Q: What surface of the target does the binder cover?

A: A mostly helical face of a Streptomyces lysozyme inhibitor LprI N-terminal domain-containing protein, where charged side chains mingle with alanines and leucines. All structures and outcomes here are computed predictions, not laboratory measurements.

Q: The binder is an antibody Fv, with heavy (HC) and light (LC) chains each numbered sequentially.

The target sequence is MTEQEPVLAGMGTASWSAEDGVAYEVALEGINHVVGAYSGLIAQARKAGDSARVDELLAEQSAWSAKRGSLGPEDRAGVDALTAESAQALERLRSTP

The starting binder is VH: QVQLQESGAEVMKPGASVKISCKATGYTSTVNIFEWVKQRPGHGLEWIGEINMNSGKIYYNEKFKGKATFTADTSSNTAYMQLSSLTSEDSAVYYCARETLINIYWGQGTTLTVSS VL: DIELTQSPATLSVTPGDSVSLSCRASQSISAVLHWYQQKSHESPRLLIKYAVLSASGIPSRFSGSGSGTDFTLSINSVETEDFGMYFCQQRKSKPYTFGGGTKLEIK

Computed backbone of the complex, before any changes:
Amino acid sequence: MTEQEPVLAGMGTASWSAEDGVAYEVALEGINHVVGAYSGLIAQARKAGDSARVDELLAEQSAWSAKRGSLGPEDRAGVDALTAESAQALERLRSTP
Amino acid sequence: QVQLQESGAEVMKPGASVKISCKATGYTSTVNIFEWVKQRPGHGLEWIGEINMNSGKIYYNEKFKGKATFTADTSSNTAYMQLSSLTSEDSAVYYCARETLINIYWGQGTTLTVSS
Amino acid sequence: DIELTQSPATLSVTPGDSVSLSCRASQSISAVLHWYQQKSHESPRLLIKYAVLSASGIPSRFSGSGSGTDFTLSINSVETEDFGMYFCQQRKSKPYTFGGGTKLEIK
Repeated sequence: MTEQEPVLAGMGTASWSAEDGVAYEVALEGINHVVGAYSGLIAQARKAGDSARVDELLAEQSAWSAKRGSLGPEDRAGVDALTAESAQALERLRSTP
Repeated sequence: QVQLQESGAEVMKPGASVKISCKATGYTSTVNIFEWVKQRPGHGLEWIGEINMNSGKIYYNEKFKGKATFTADTSSNTAYMQLSSLTSEDSAVYYCARETLINIYWGQGTTLTVSS
Repeated sequence: DIELTQSPATLSVTPGDSVSLSCRASQSISAVLHWYQQKSHESPRLLIKYAVLSASGIPSRFSGSGSGTDFTLSINSVETEDFGMYFCQQRKSKPYTFGGGTKLEIK
């Protein structure tokens, strides 16, 4: 855990700490995992011929994918919230048979 | 959108049992967890527990073990909570709530009055 | 069980005032805190999820902040439809406990 690296004041144009940058990357990975879980569910719904279900899952997946665009390392509270939200979402989606 | 419809108000005698239903309509999410909450004046909101409609897994708040029993009919997307051995302390409004990935939806509440 | 303490118990305000409601957890819950509004004779409605994320359809005058043990719900320029009860709920660990509530009432 290197989250205690010094705040990089004066380092280029960065406006966030190294720890904030790591937290940001963790949140992005969380979102990516949720998007991936949706891909599995979409494949199952297509196999079952459930087109209404496919449409719903695609819309939900797209909304999750778009969360990456709302996120920046300078908003640590938002980053931490999305990490928590994506972790719970992934746990819920993986418990779906 | 998702709507939750609970069964109607009940007036019961002490010692009886009652079963409250909660039917979800609208199809919105793969996650399908029903939760139950008790509200009495002066006691706020108390989380009773949950049933995961996908896995069948149930969790009871320890405070309500022996009092509340959850069942479900997954084909009709309906959850049930039975309250046994009713006393005046069971008089309350009982809400069902349904967790999805984007929101938590609440039923309209079921008022239970336990009186002799 | 994780206890949530809300303060104040009652806030009396005039429409147009800005207010802050507090929720304190007995141990860290990270950001896993939701805020609900309950108007008289109505069911709770989700306002804020994960401390800071607005639920769908919630007016922008509602915002949340905090992490760990100290959380705040802010309402900028209270409107007449905002009067009612406000509850926090932690969902970090079961049982998913609620705070005792803050009543927002007209002065």

What happens with LC R91G?

A: Predicted affinity falls sharply. LC Arg91, in CDR-L3, makes a backbone hydrogen bond with target Gln88 but sits near the like-charged target Arg92. With glycine, no reliable pose emerges. Its flexibility may unsettle the loop, outweighing any relief from repulsion.

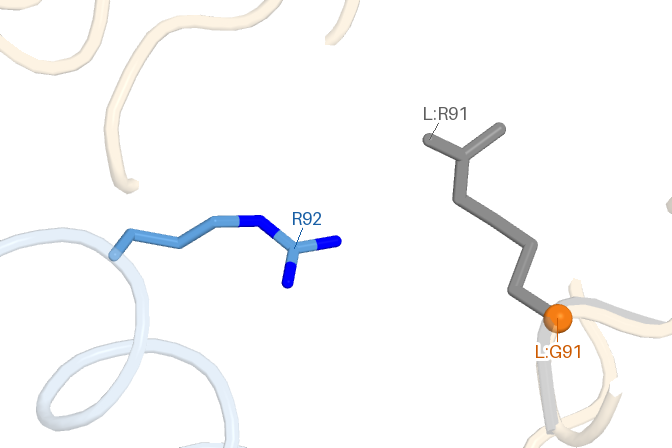
LC R91G near target Arg92, with the old side chain gray, the new orange and target residues blue. In every panel, a dashed line is a polar contact in that particular model; the discussion ignores those that don't recur across predictions.

Q: What about LC Y50L with LC L53P?

A: The pair brings a steep fall in predicted affinity. In CDR-L2, Tyr50 lies against target Ala81, Ala84, Glu85 and Gln88, hydrogen-bonding to Gln88, while Leu53 touches Ala81. The candidate cannot be placed confidently. Losing the ring or constraining the backbone with proline could each be responsible.

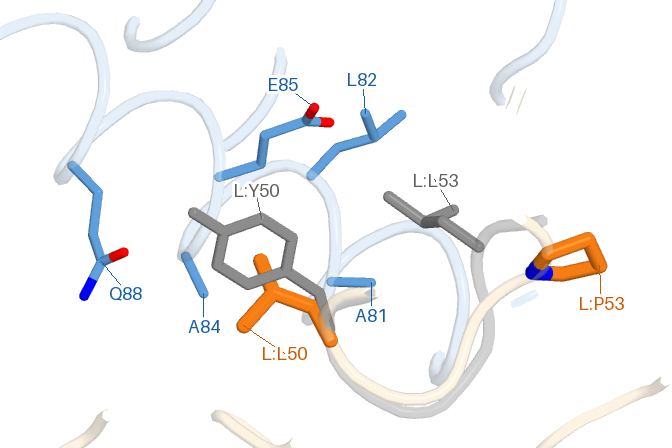
LC Y50L and L53P beside target Ala81, Ala84, Glu85 and Gln88.

Q: And reversing a charge with LC R91E?

A: Predicted affinity falls a long way. Glutamate might seem a natural partner for target Arg92, yet the pose becomes uncertain. As with glycine, this suggests that LC Arg91 supplies shape or loop support that matters more than the nearby repulsion.

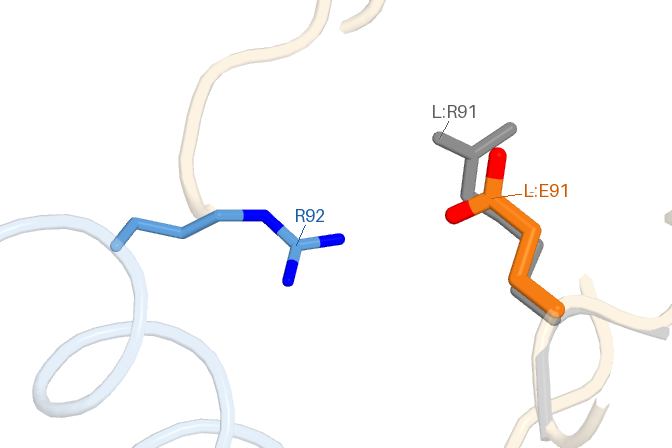
LC R91E near target Arg92.

Q: How does HC N52T with LC L53K fare?

A: Its predicted affinity falls heavily. HC Asn52, in CDR-H2, only grazes target Ser95, and LC Leu53 rests on target Ala81. With no dependable pose for the candidate, neither swap can be singled out.

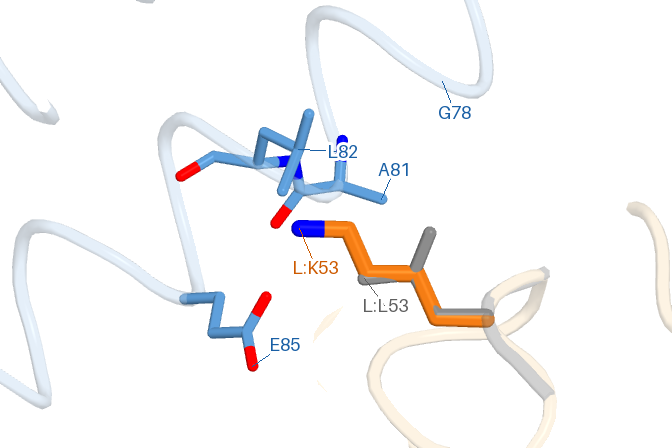
LC L53K beside target Ala81, Leu82 and Glu85.

Q: What does HC V31I do?

A: Predicted affinity holds about level, so the starting design remains the template, the running best on which candidates are built. In CDR-H1, Val31 touches target Arg92, and the longer isoleucine also reaches Ala89. Meanwhile, HC Leu101 trades target Ala89 and Leu93 for Glu60 and Trp64, so gains and losses may cancel.

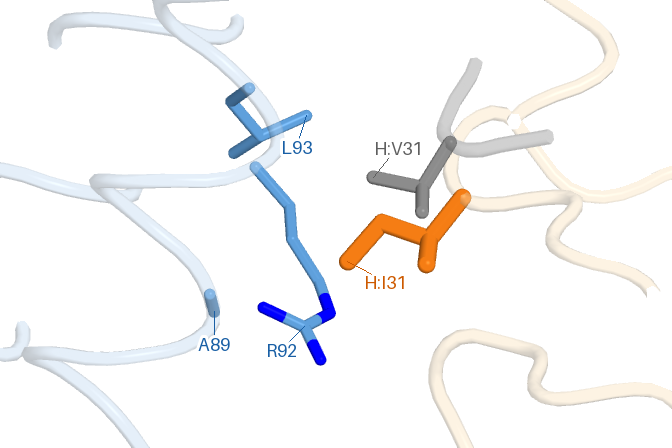
HC V31I with target Ala89, Arg92 and Leu93.

Q: And LC L53Q?

A: Predicted affinity rises, and this candidate becomes the template. Glutamine keeps leucine's contact with target Ala81 and adds a hydrogen bond to Glu85. An amide seems well suited to this border between a small nonpolar residue and an acidic one.

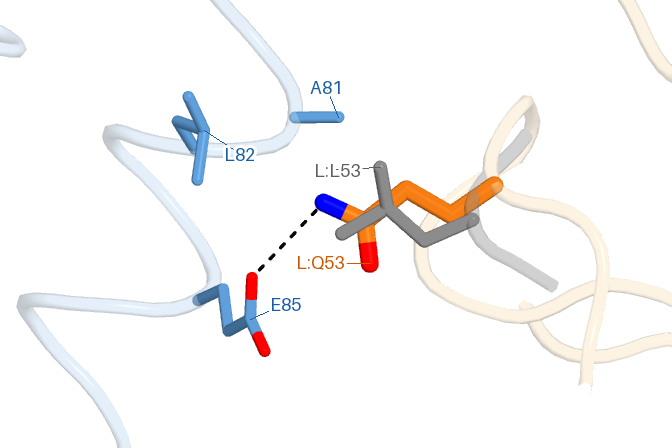
LC L53Q with target Ala81, Leu82 and Glu85.

Q: What comes of HC L101M?

A: A rise in predicted affinity, so the swap is kept. In CDR-H3, Leu101 meets target Tyr38, Ala89 and Leu93. Methionine retains Ala89 and Leu93 but exchanges Tyr38 for Trp64. Its flexible, sulfur-bearing chain may settle comfortably against the tryptophan ring.

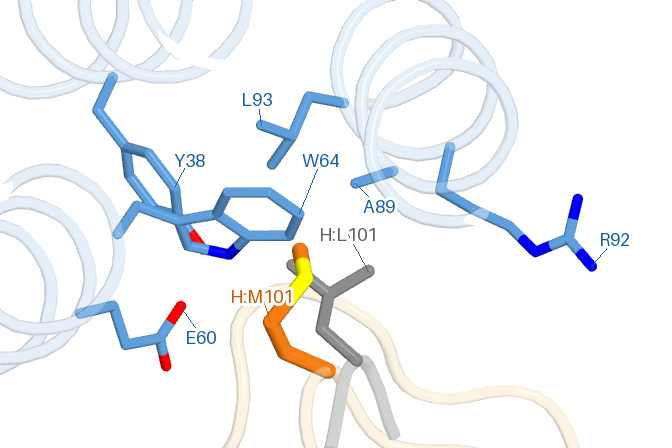
HC L101M among target Tyr38, Trp64, Ala89 and Leu93.

Q: What about LC Y50S?

A: Predicted affinity falls steeply. The tyrosine spans target Ala81, Ala84, Glu85 and Gln88, whereas serine yields no trustworthy pose. A hydroxyl alone apparently cannot replace a broad ring lying along the helix.

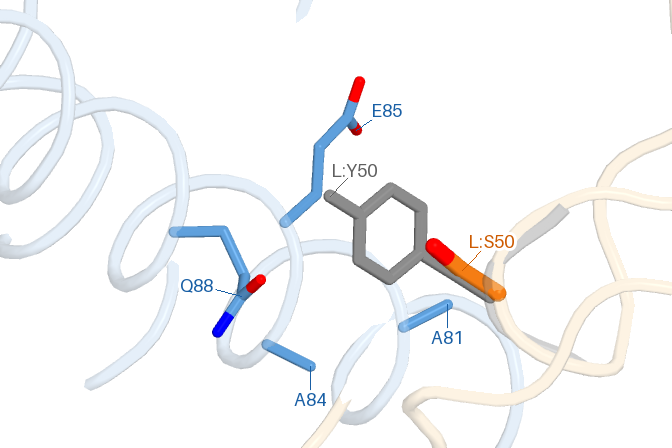
LC Y50S beside target Ala81, Ala84, Glu85 and Gln88.

Q: And nearby, LC V52Q?

A: Here predicted affinity falls sharply. Valine sits on target Ala77. Glutamine moves to Ala81, and both LC Tyr50 and LC Gln53 lose their contact with that alanine. The longer polar side chain probably crowds its neighbors out.

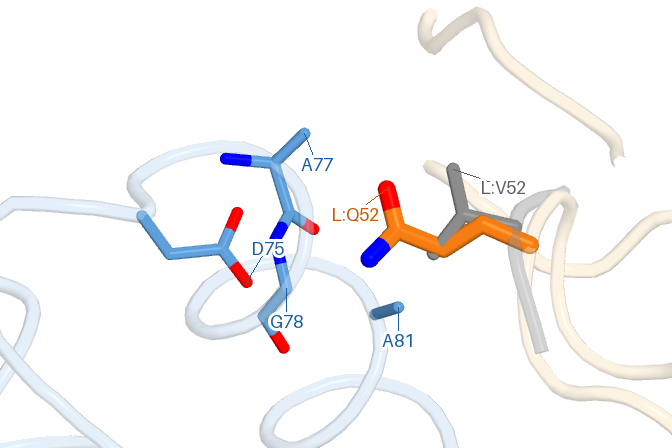
LC V52Q with target Ala77, Gly78 and Ala81.

Q: How does HC M101I compare?

A: Predicted affinity barely changes, and the template keeps methionine. Isoleucine still touches target Trp64, gains Glu60, and gives up Ala89 and Leu93. Both residues reach Trp64 where the template's earlier leucine does not, so that contact may matter more than the exact side chain.

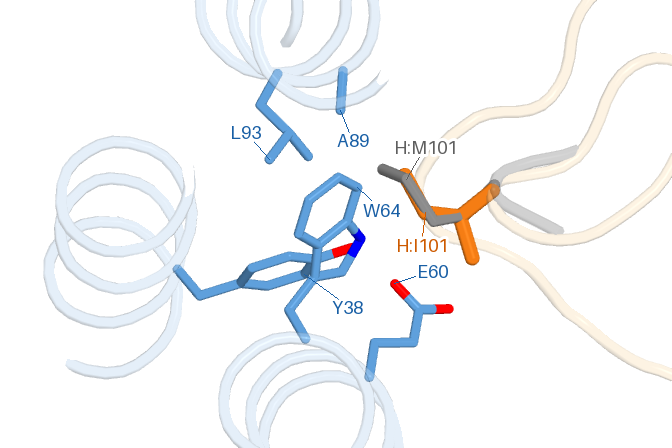
HC M101I among target Glu60, Trp64, Ala89 and Leu93.

Q: What happens with HC S55G and LC V32A together?

A: Predicted affinity rises, and both swaps enter the template. HC Ser55, in CDR-H2, brushes target Ser95 and Pro97, while glycine makes no lasting contact. LC Val32, in CDR-L1, presses on target Gln88, while alanine just skims Ala84.

Elsewhere, HC Glu50 gains a salt bridge to target Arg92, and LC Ala31 meets target Asp80. LC Lys94 also nears the like-charged Arg92, and LC Tyr50 leaves Gln88. Smaller side chains may let the binder reseat, though neither swap can be credited alone.

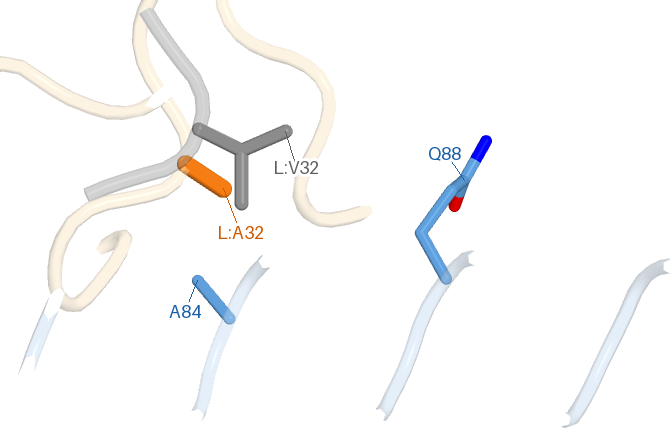
LC V32A with target Ala84 and Gln88.

Q: And LC A32W with LC R91Y?

A: The fall in predicted affinity is large. LC Ala32 lightly touches target Ala84, and LC Arg91 lies near target Arg92. With both turned aromatic, the pose is unresolved. The rings may crowd the helix, but replacing Arg91 could be enough, given the glycine and glutamate results.

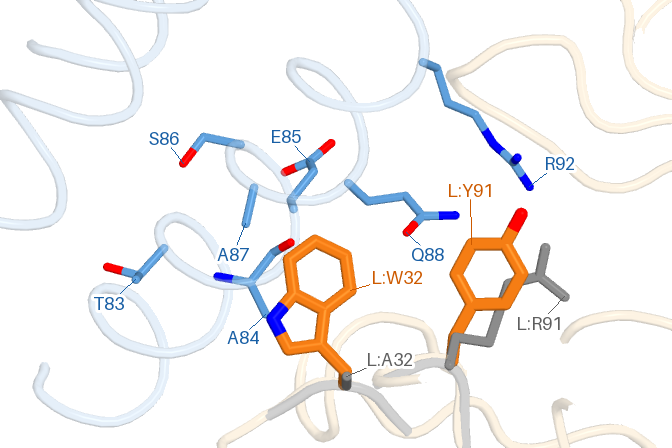
LC A32W and R91Y beside target Ala84, Gln88 and Arg92.

Q: What does LC K94Y do?

A: Predicted affinity falls. In CDR-L3, tyrosine replaces lysine's like-charge approach to target Arg92 with a hydrogen bond to it. That looks favorable, so these contacts do not explain the loss.

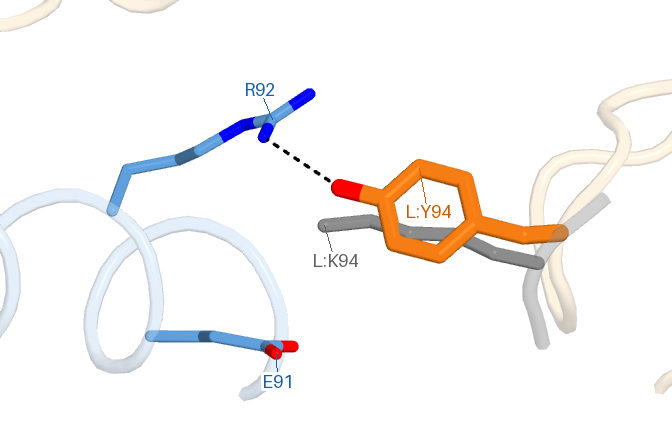
LC K94Y with target Glu91 and Arg92.

Q: What about HC T30L?

A: Predicted affinity falls a great deal. In CDR-H1, Thr30 touches target Leu57 and Leu93 and makes hydrogen bonds with Glu60, including one through the backbone. Leucine keeps those nonpolar contacts and adds Tyr38, Leu41 and Thr96, but loses the bonds to Glu60. Broader packing seemingly cannot replace that polar anchor.

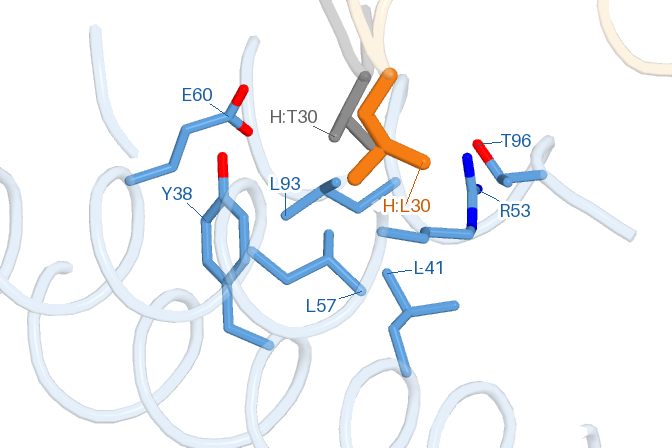
HC T30L among target Tyr38, Leu41, Leu57, Glu60, Leu93 and Thr96.

Q: And HC V31I on the present template?

A: This time predicted affinity rises, and the swap is kept. Valine touches only target Arg92, while isoleucine adds Ala89 and Leu93. HC Asn52 gains a hydrogen bond to the Arg92 backbone, and LC Lys94 a salt bridge to target Glu91. HC Met101 shifts from target Ala89 and Leu93 toward Glu60, and HC Thr30 releases Leu93. The intervening swaps presumably let isoleucine fit in a way the starting design does not.

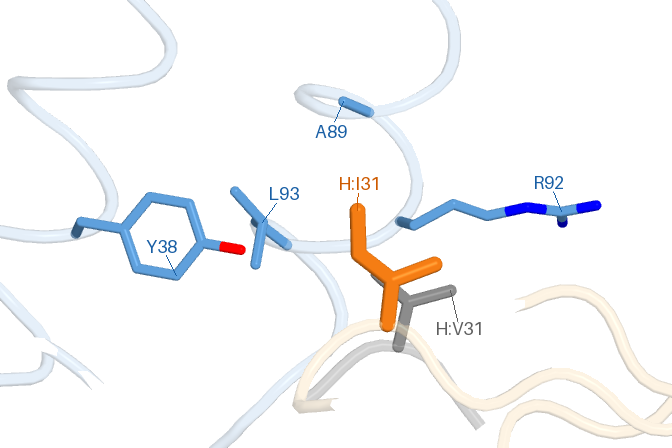
HC V31I with target Ala89, Arg92 and Leu93.

Q: Which design comes out best overall?

A: This one, carrying HC V31I, S55G and L101M with LC V32A and L53Q. Its predicted affinity is far above the starting design's, and its modelled interface is confident.

Its sequence is VH: QVQLQESGAEVMKPGASVKISCKATGYTSTINIFEWVKQRPGHGLEWIGEINMNGGKIYYNEKFKGKATFTADTSSNTAYMQLSSLTSEDSAVYYCARETMINIYWGQGTTLTVSS VL: DIELTQSPATLSVTPGDSVSLSCRASQSISAALHWYQQKSHESPRLLIKYAVQSASGIPSRFSGSGSGTDFTLSINSVETEDFGMYFCQQRKSKPYTFGGGTKLEIK

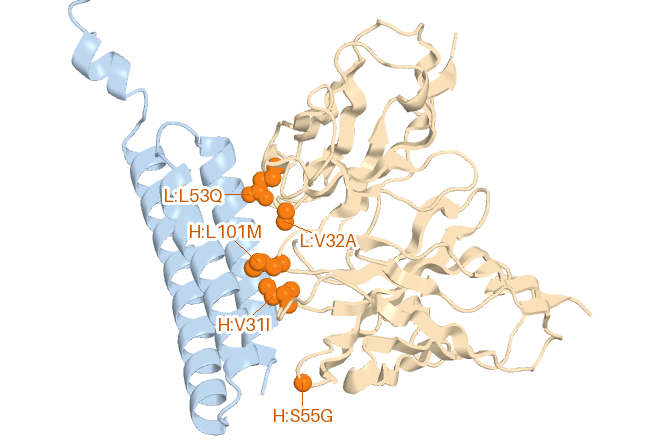
The final complex, with the target pale blue, the binder pale orange and side chains that differ from the start as orange spheres.

Q: What does this target want from a binder?

A: The predictions favor surrounding target Arg92 with acidic partners, HC Glu50 and Glu99, and nonpolar packing from HC Ile31 and Ile33. They favor methionine or isoleucine at HC 101 against target Trp64, and a small hydrogen-bonding threonine at HC 30 by target Glu60.

On the LC, they favor aromatic Tyr50 along target Ala81 to Glu85, compact Val52 on Ala77, and the amide of Gln53 by Glu85. LC Arg91 and Lys94 are worth keeping despite the nearby positive charge, since they end up pairing with target Gln88 and Glu91. Small residues at HC 55 and LC 32 are favored as a pair.

The predictions argue against shrinking LC Tyr50, lengthening LC Val52 to glutamine, replacing LC Arg91, or trading the hydrogen bonds of HC Thr30 for hydrophobic bulk.